User: The target is a helix-turn-helix DNA binding domain protein from Caudoviricetes: METTWTDDTPDNSTIGRTPAQIEALIDELKANPGKWAVYSEHVSRGAARQRVHSLKSSPSYADYPLIWRTKRTEPGNVHAPVQVLVCWAAE

The starting design is a 65-residue minibinder: NPPEDEEPPPSPIARILIRIILNNEDIAAGTKSETIRRIAEENVERAKRIYYAVVDIREALRRAQ

The predicted pose of the binder on its target:
């Protein structure tokens, strides 16, 4: 799986991940601390926040120094998809 | 300041659709069965289409007075 980096542009294919995809993502995040990757995209902020809650509790991610954020893909459009973003915390 | 304050609460139908989407995304990622994975992915796509239709209908009704 390929990690897509963004400041402004949503990723179109980050929903759901196998264990192999998780490992690849962790390797890329660790190699690029402080850089934000698009993890997934959701129909609403509520859906994105539910996903972040689950991700923070997941054994697959809980032991890594990850920061999670949500970002609406079109500011000012409350119906726009919302991205879940992740980065490896910079020192 | 906080644009997220403008998101209206989801209707009961929208809430159910969001749950269906999230659950099926997890099924698709966790299953070893190709058949189950395809069904779960199709369910995500169907539920998304219905979700946006619900949003569109609510917006149209709101504007029709």

How does it sit?

Expert: All structures and outcomes here are computed, not measured. The binder's two helices surround target Val43, the first also reaching target Arg51 and the second target His79. Its N-terminal loop meets target Arg45 and Arg72.

User: Binder Pro3 has no steady contact, Asp26 salt-bridges target Arg51, and Tyr51 rests on target Val43. Should I worry about P3Y+D26L+Y51V?

Expert: Yes, binding is predicted to worsen greatly, with no reliable pose. Losing the charge pair or the ring could be responsible.

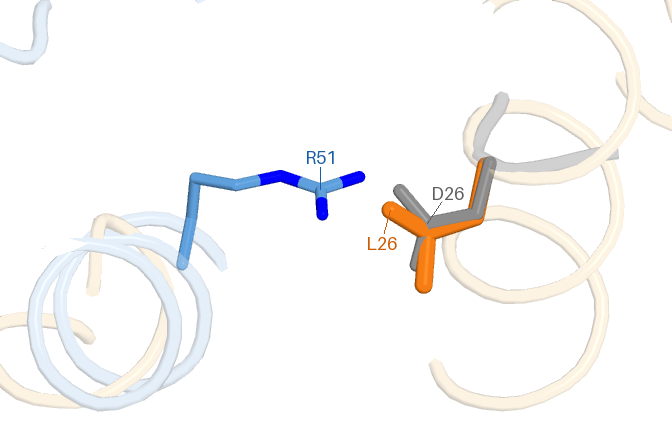
D26L near target Arg51, overlaid on the earlier pose, with the old side chain gray, the new orange and the target blue. The close-ups each come from a single predicted structure, whose polar contacts are dashed; the text follows the consensus of the predictions, so the two can differ.

User: Binder Glu4, Glu6 and Lys48 graze target Arg72, Val78 and Val43, respectively. Does E4M+E6R+K48S tighten or loosen binding?

Expert: It loosens it sharply in the prediction, leaving placement uncertain. Perhaps a less acidic loop suits the nearby target arginines poorly.

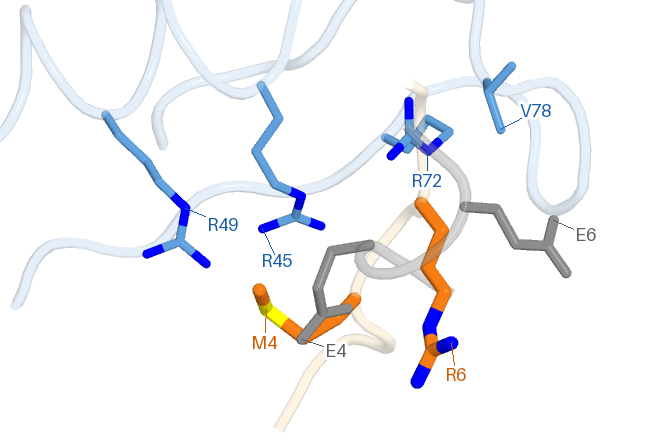
E4M+E6R near target Arg45, Arg72 and Val78, overlaid on the earlier pose.

User: Binder Ile18 touches target Ala47, Leu22 meets target Gln50 and Arg51, and Asp26 pairs with that arginine. What would you expect from I18E+L22W+D26N?

Expert: Probably stronger binding, and it becomes the incumbent, the design each step builds on. The pose shifts: Glu18 hydrogen-bonds to target Ser44, Trp22 lies against target Gln50 and Arg51, and Asn26 hydrogen-bonds to the arginine. A broad ring plausibly suits those long side chains, though the mutations share the credit.

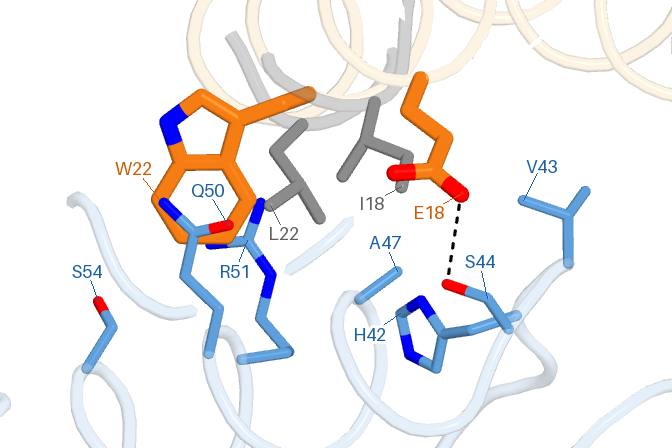
L22W+I18E with target Ser44, Gln50 and Arg51.

User: Binder Glu7 touches target Ser44, bonds to target Arg45's backbone and salt-bridges target Arg72; Ile50 has no steady contact. How should E7D+I50L rank?

Expert: Above the incumbent in predicted binding, so both are kept. Asp7 retains both polar links and nestles against target Arg45, while binder Glu41 and Val44 gain target Ile15. The shorter acid may fit more snugly, but Leu50, still away from the target, could contribute indirectly.

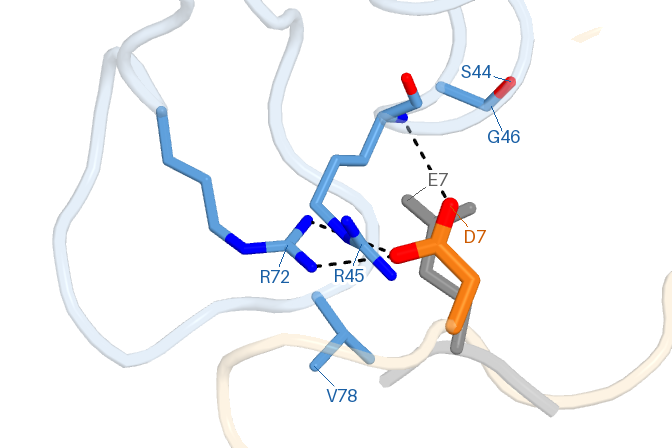
E7D with target Ser44, Arg45 and Arg72.

User: Binder Glu18 hydrogen-bonds to target Ser44. Is E18R a weaker or stronger partner?

Expert: Weaker, the model suggests. Arg18 only brushes target Val43 and Ser44, and binder Glu25 loses its salt bridge to target Arg51. The serine likely favors a hydrogen-bond acceptor here.

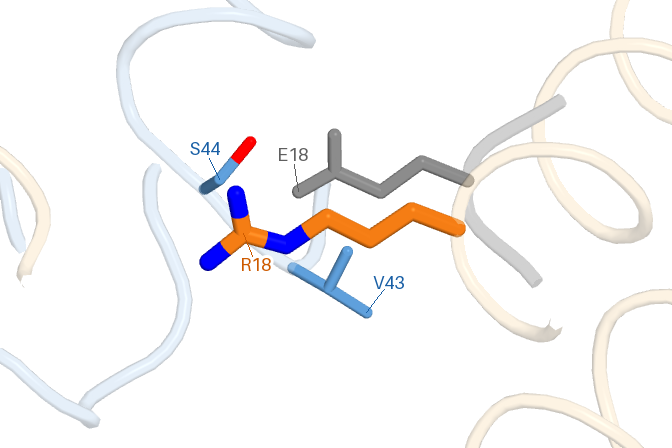
E18R with target Val43 and Ser44.

User: Binder Glu4's backbone bonds to target Arg72, and Ile21 presses on target Val43. Might E4L+I21V wreck binding?

Expert: Yes, it is predicted to be far worse, with no dependable pose. Lost loop charge or thinner packing on the valine could explain it.

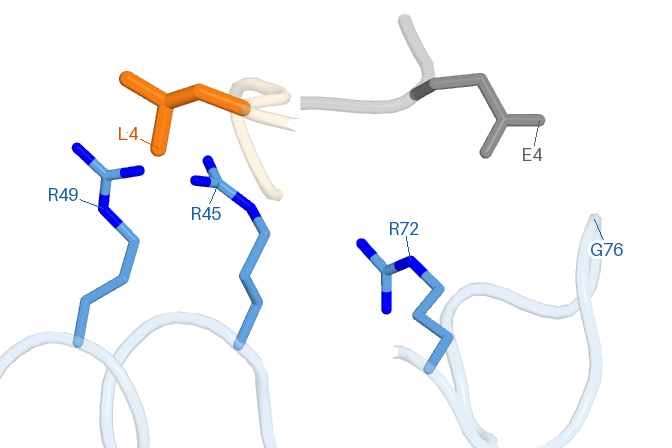
E4L near target Arg45 and Arg72, overlaid on the earlier pose.

User: Binder Pro8 contacts target Val78, Glu18 target Ser44, and Glu41 target Ile15. Is binding tighter or looser with P8Y+E18N+E41N?

Expert: Looser, by the look of the prediction. Tyr8 reaches target His79, but Asn18 drops the serine bond and Asn41 merely skims target Thr14 and Gly16. Both asparagines may be too short.

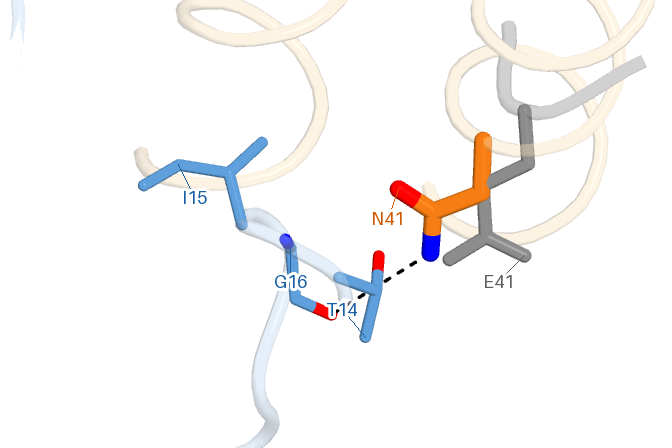
E41N with target Thr14, Ile15 and Gly16.

User: Binder Tyr51 rests on target Val43. What would Y51V alone do?

Expert: Probably weaken binding drastically; no convincing pose emerges. Valine likely cannot cover the same surface, and this mutation could by itself account for the first step's result.

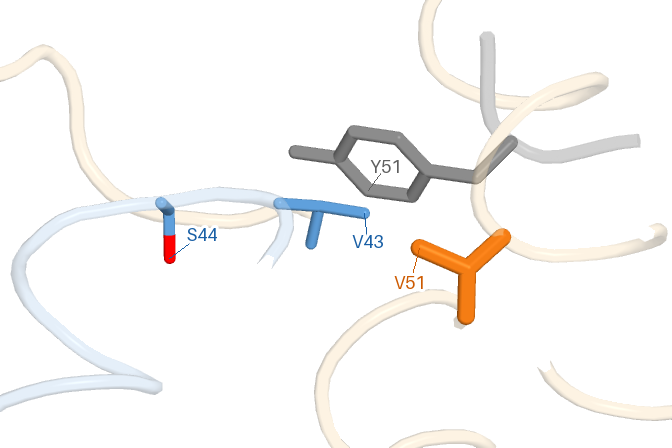
Y51V with target Val43 and Ser44.

User: Binder Glu45 grazes target Ile15, and Tyr52 contacts target Val43 and Pro81. Where does E45A+Y52F rank?

Expert: Far below the incumbent, as modelled. The pose moves, Phe52 trades target Pro81 for His79, and Ala45 has no steady contact. Binder Glu59 loses its hydrogen bond to that histidine as Asp56 gains one, and binder Glu41 and Val44 leave target Ile15. Either mutation might drive the slippage.

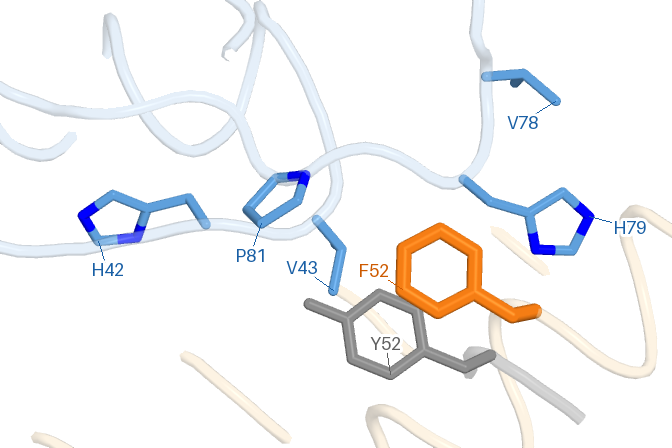
Y52F with target Val43, His79 and Pro81.

User: Binder Glu18 bonds to target Ser44, while Glu34 has no steady contact. Is E18D+E34D weaker or stronger?

Expert: Much weaker, it appears from the prediction, with no trustworthy pose. Both charges survive, so reach may matter at position 18, though Asp34 could also unsettle its helix.

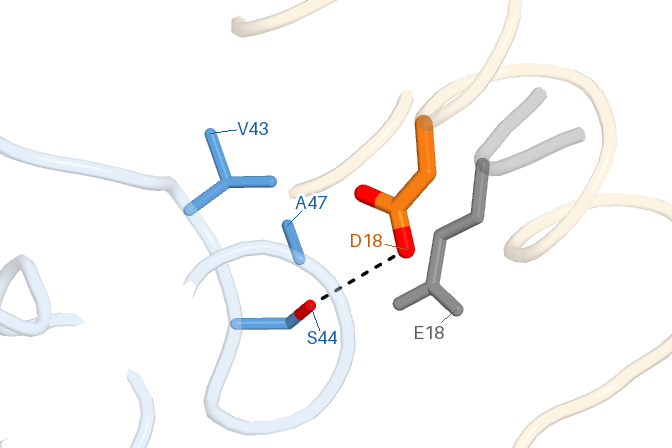
E18D with target Val43, Ser44 and Ala47.

User: Binder Ala29 grazes target Gly16, Arg37 hydrogen-bonds to target Gly16 and Gln21, and Glu41 touches target Ile15. Should A29S+R37M+E41D worry me?

Expert: No, predicted binding is about unchanged, and the incumbent stays. All three now meet target Arg17: Ser29 faintly, Met37 by packing, Asp41 through a salt bridge. These gains may offset lost contacts, including those with target Ile15.

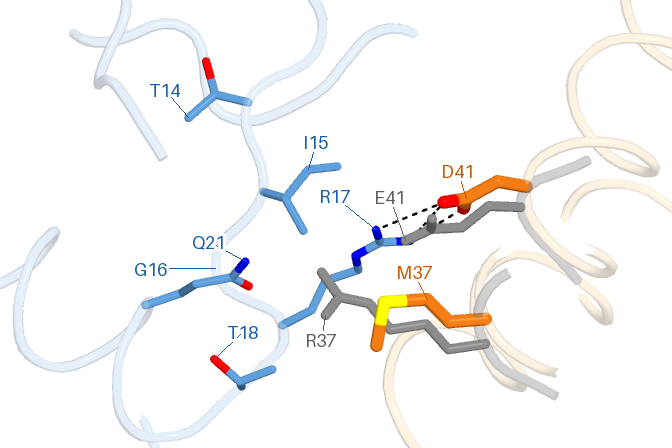
R37M+E41D with target Ile15, Gly16, Arg17 and Gln21.

User: Binder Asp5's backbone bonds to target Arg45, Tyr51 covers target Val43, and Glu59 hydrogen-bonds to target His79. Does D5S+Y51I+E59L tighten or loosen binding?

Expert: It is predicted to loosen it severely, leaving the pose unresolved. Removing the tyrosine may suffice, so this says little about the other two mutations.

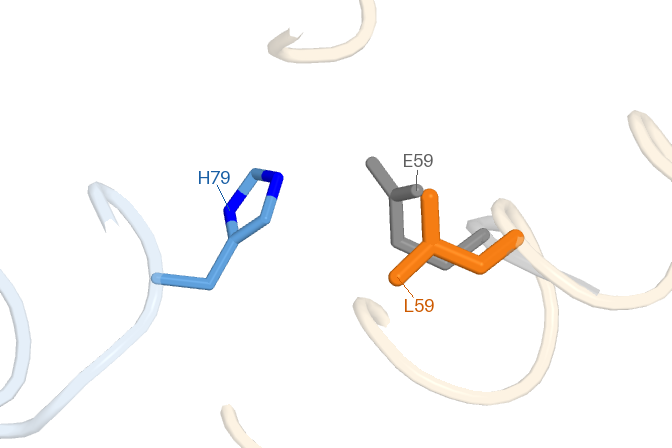
E59L near target His79, overlaid on the earlier pose.

User: What do you expect if Y51L alone replaces that tyrosine against target Val43?

Expert: Probably far weaker binding, with no credible pose. As with valine, hydrophobicity seems insufficient; the ring's breadth or its hydroxyl likely matters.

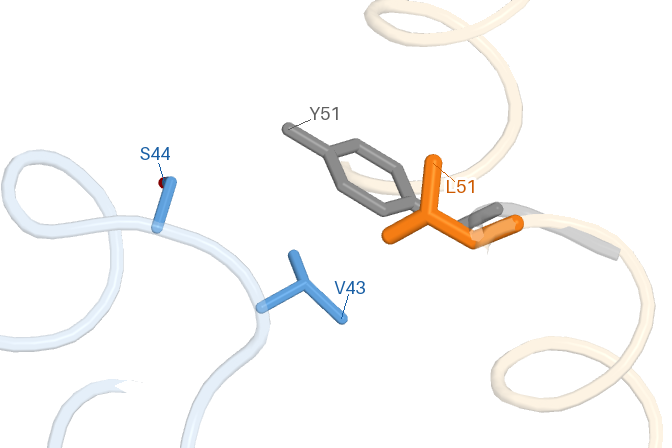
Y51L near target Val43 and Ser44, overlaid on the earlier pose.

User: Binder Ala29 only skims target Gly16. How should A29M rank?

Expert: Above the incumbent in the prediction, and it takes over. Met29 settles against target Ile15 and Arg51, while binder Glu41 moves from Ile15 to target Thr14 and Gly16. The long, flexible side chain probably fills space alanine leaves empty.

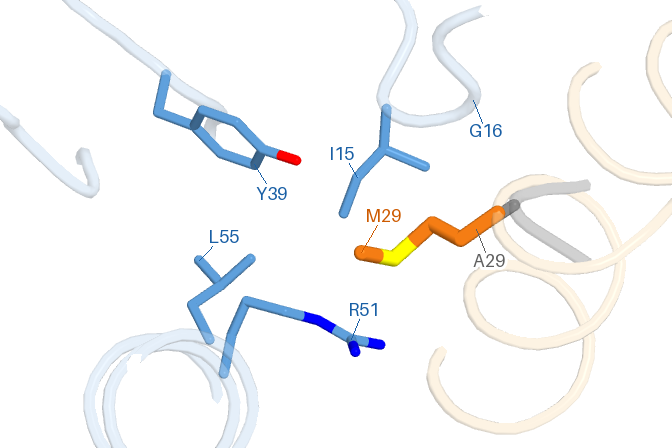
A29M with target Ile15, Gly16 and Arg51.

User: Binder Asp7 holds target Arg45 and Arg72, Trp22 lies on target Gln50 and Arg51, and Met29 touches target Ile15 and Arg51. Is D7E+W22M+M29A a weaker or stronger partner?

Expert: Far weaker, as computed, and it cannot be placed reliably. Glu7 and Ala29 both appear in earlier incumbents, which casts suspicion on losing the tryptophan without isolating it.

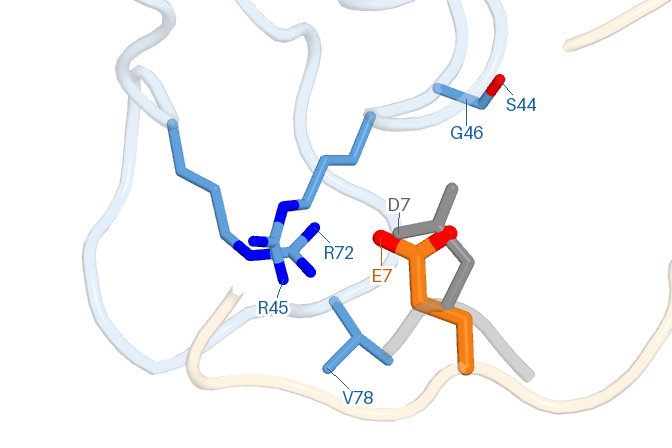
D7E near target Arg45 and Arg72, overlaid on the earlier pose.

User: Binder Arg37 touches target Gly16; Lys48 contacts target Val43 and the backbone of target Glu41. Could R37K+K48R hurt binding?

Expert: Yes, it is predicted to worsen. Arg48 keeps both contacts and Lys37 bonds to target Ile15's backbone, but binder Asp7 and Glu25 lose hydrogen bonds to target Arg45 and His42. The local contacts do not explain those distant losses.

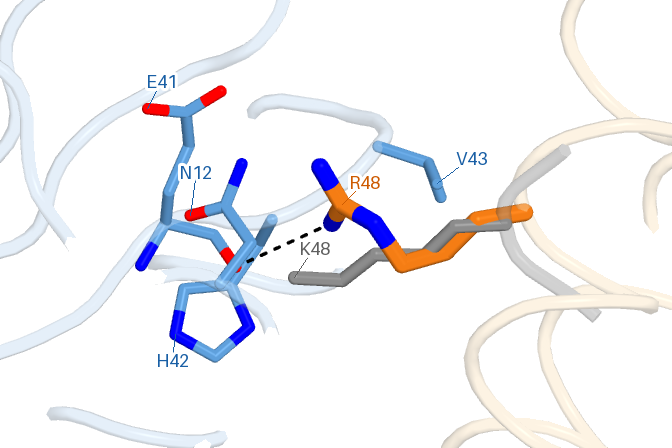
K48R with target Glu41, His42 and Val43.

User: Which design comes out best, and what does this target want?

Expert: The best carries E7D+I18E+L22W+D26N+A29M+I50L and is predicted to bind far better than the start: NPPEDEDPPPSPIARILERIIWNNENIAMGTKSETIRRIAEENVERAKRLYYAVVDIREALRRAQ

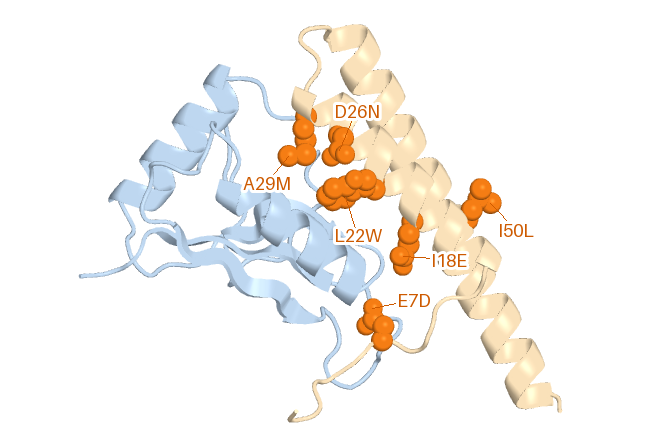
The final complex, with the target pale blue, the binder pale orange and the changed side chains as orange spheres.

The predictions favor enclosing target Val43 with binder Ile21, Lys48, Tyr52 and especially Tyr51. Around target Arg51, they favor binder Trp22 and Met29 for packing, with Glu25 and Asn26 as polar partners. They also favor binder Glu18 reaching target Ser44, an acidic loop with Asp7 at target Arg45 and Arg72, and Val55 and Glu59 against target His79.

They argue most clearly against aliphatic replacements for binder Tyr51 and arginine at position 18. Shortening Glu18, removing loop acids and replacing Trp22 also look unfavorable, although that evidence comes only from combined mutations.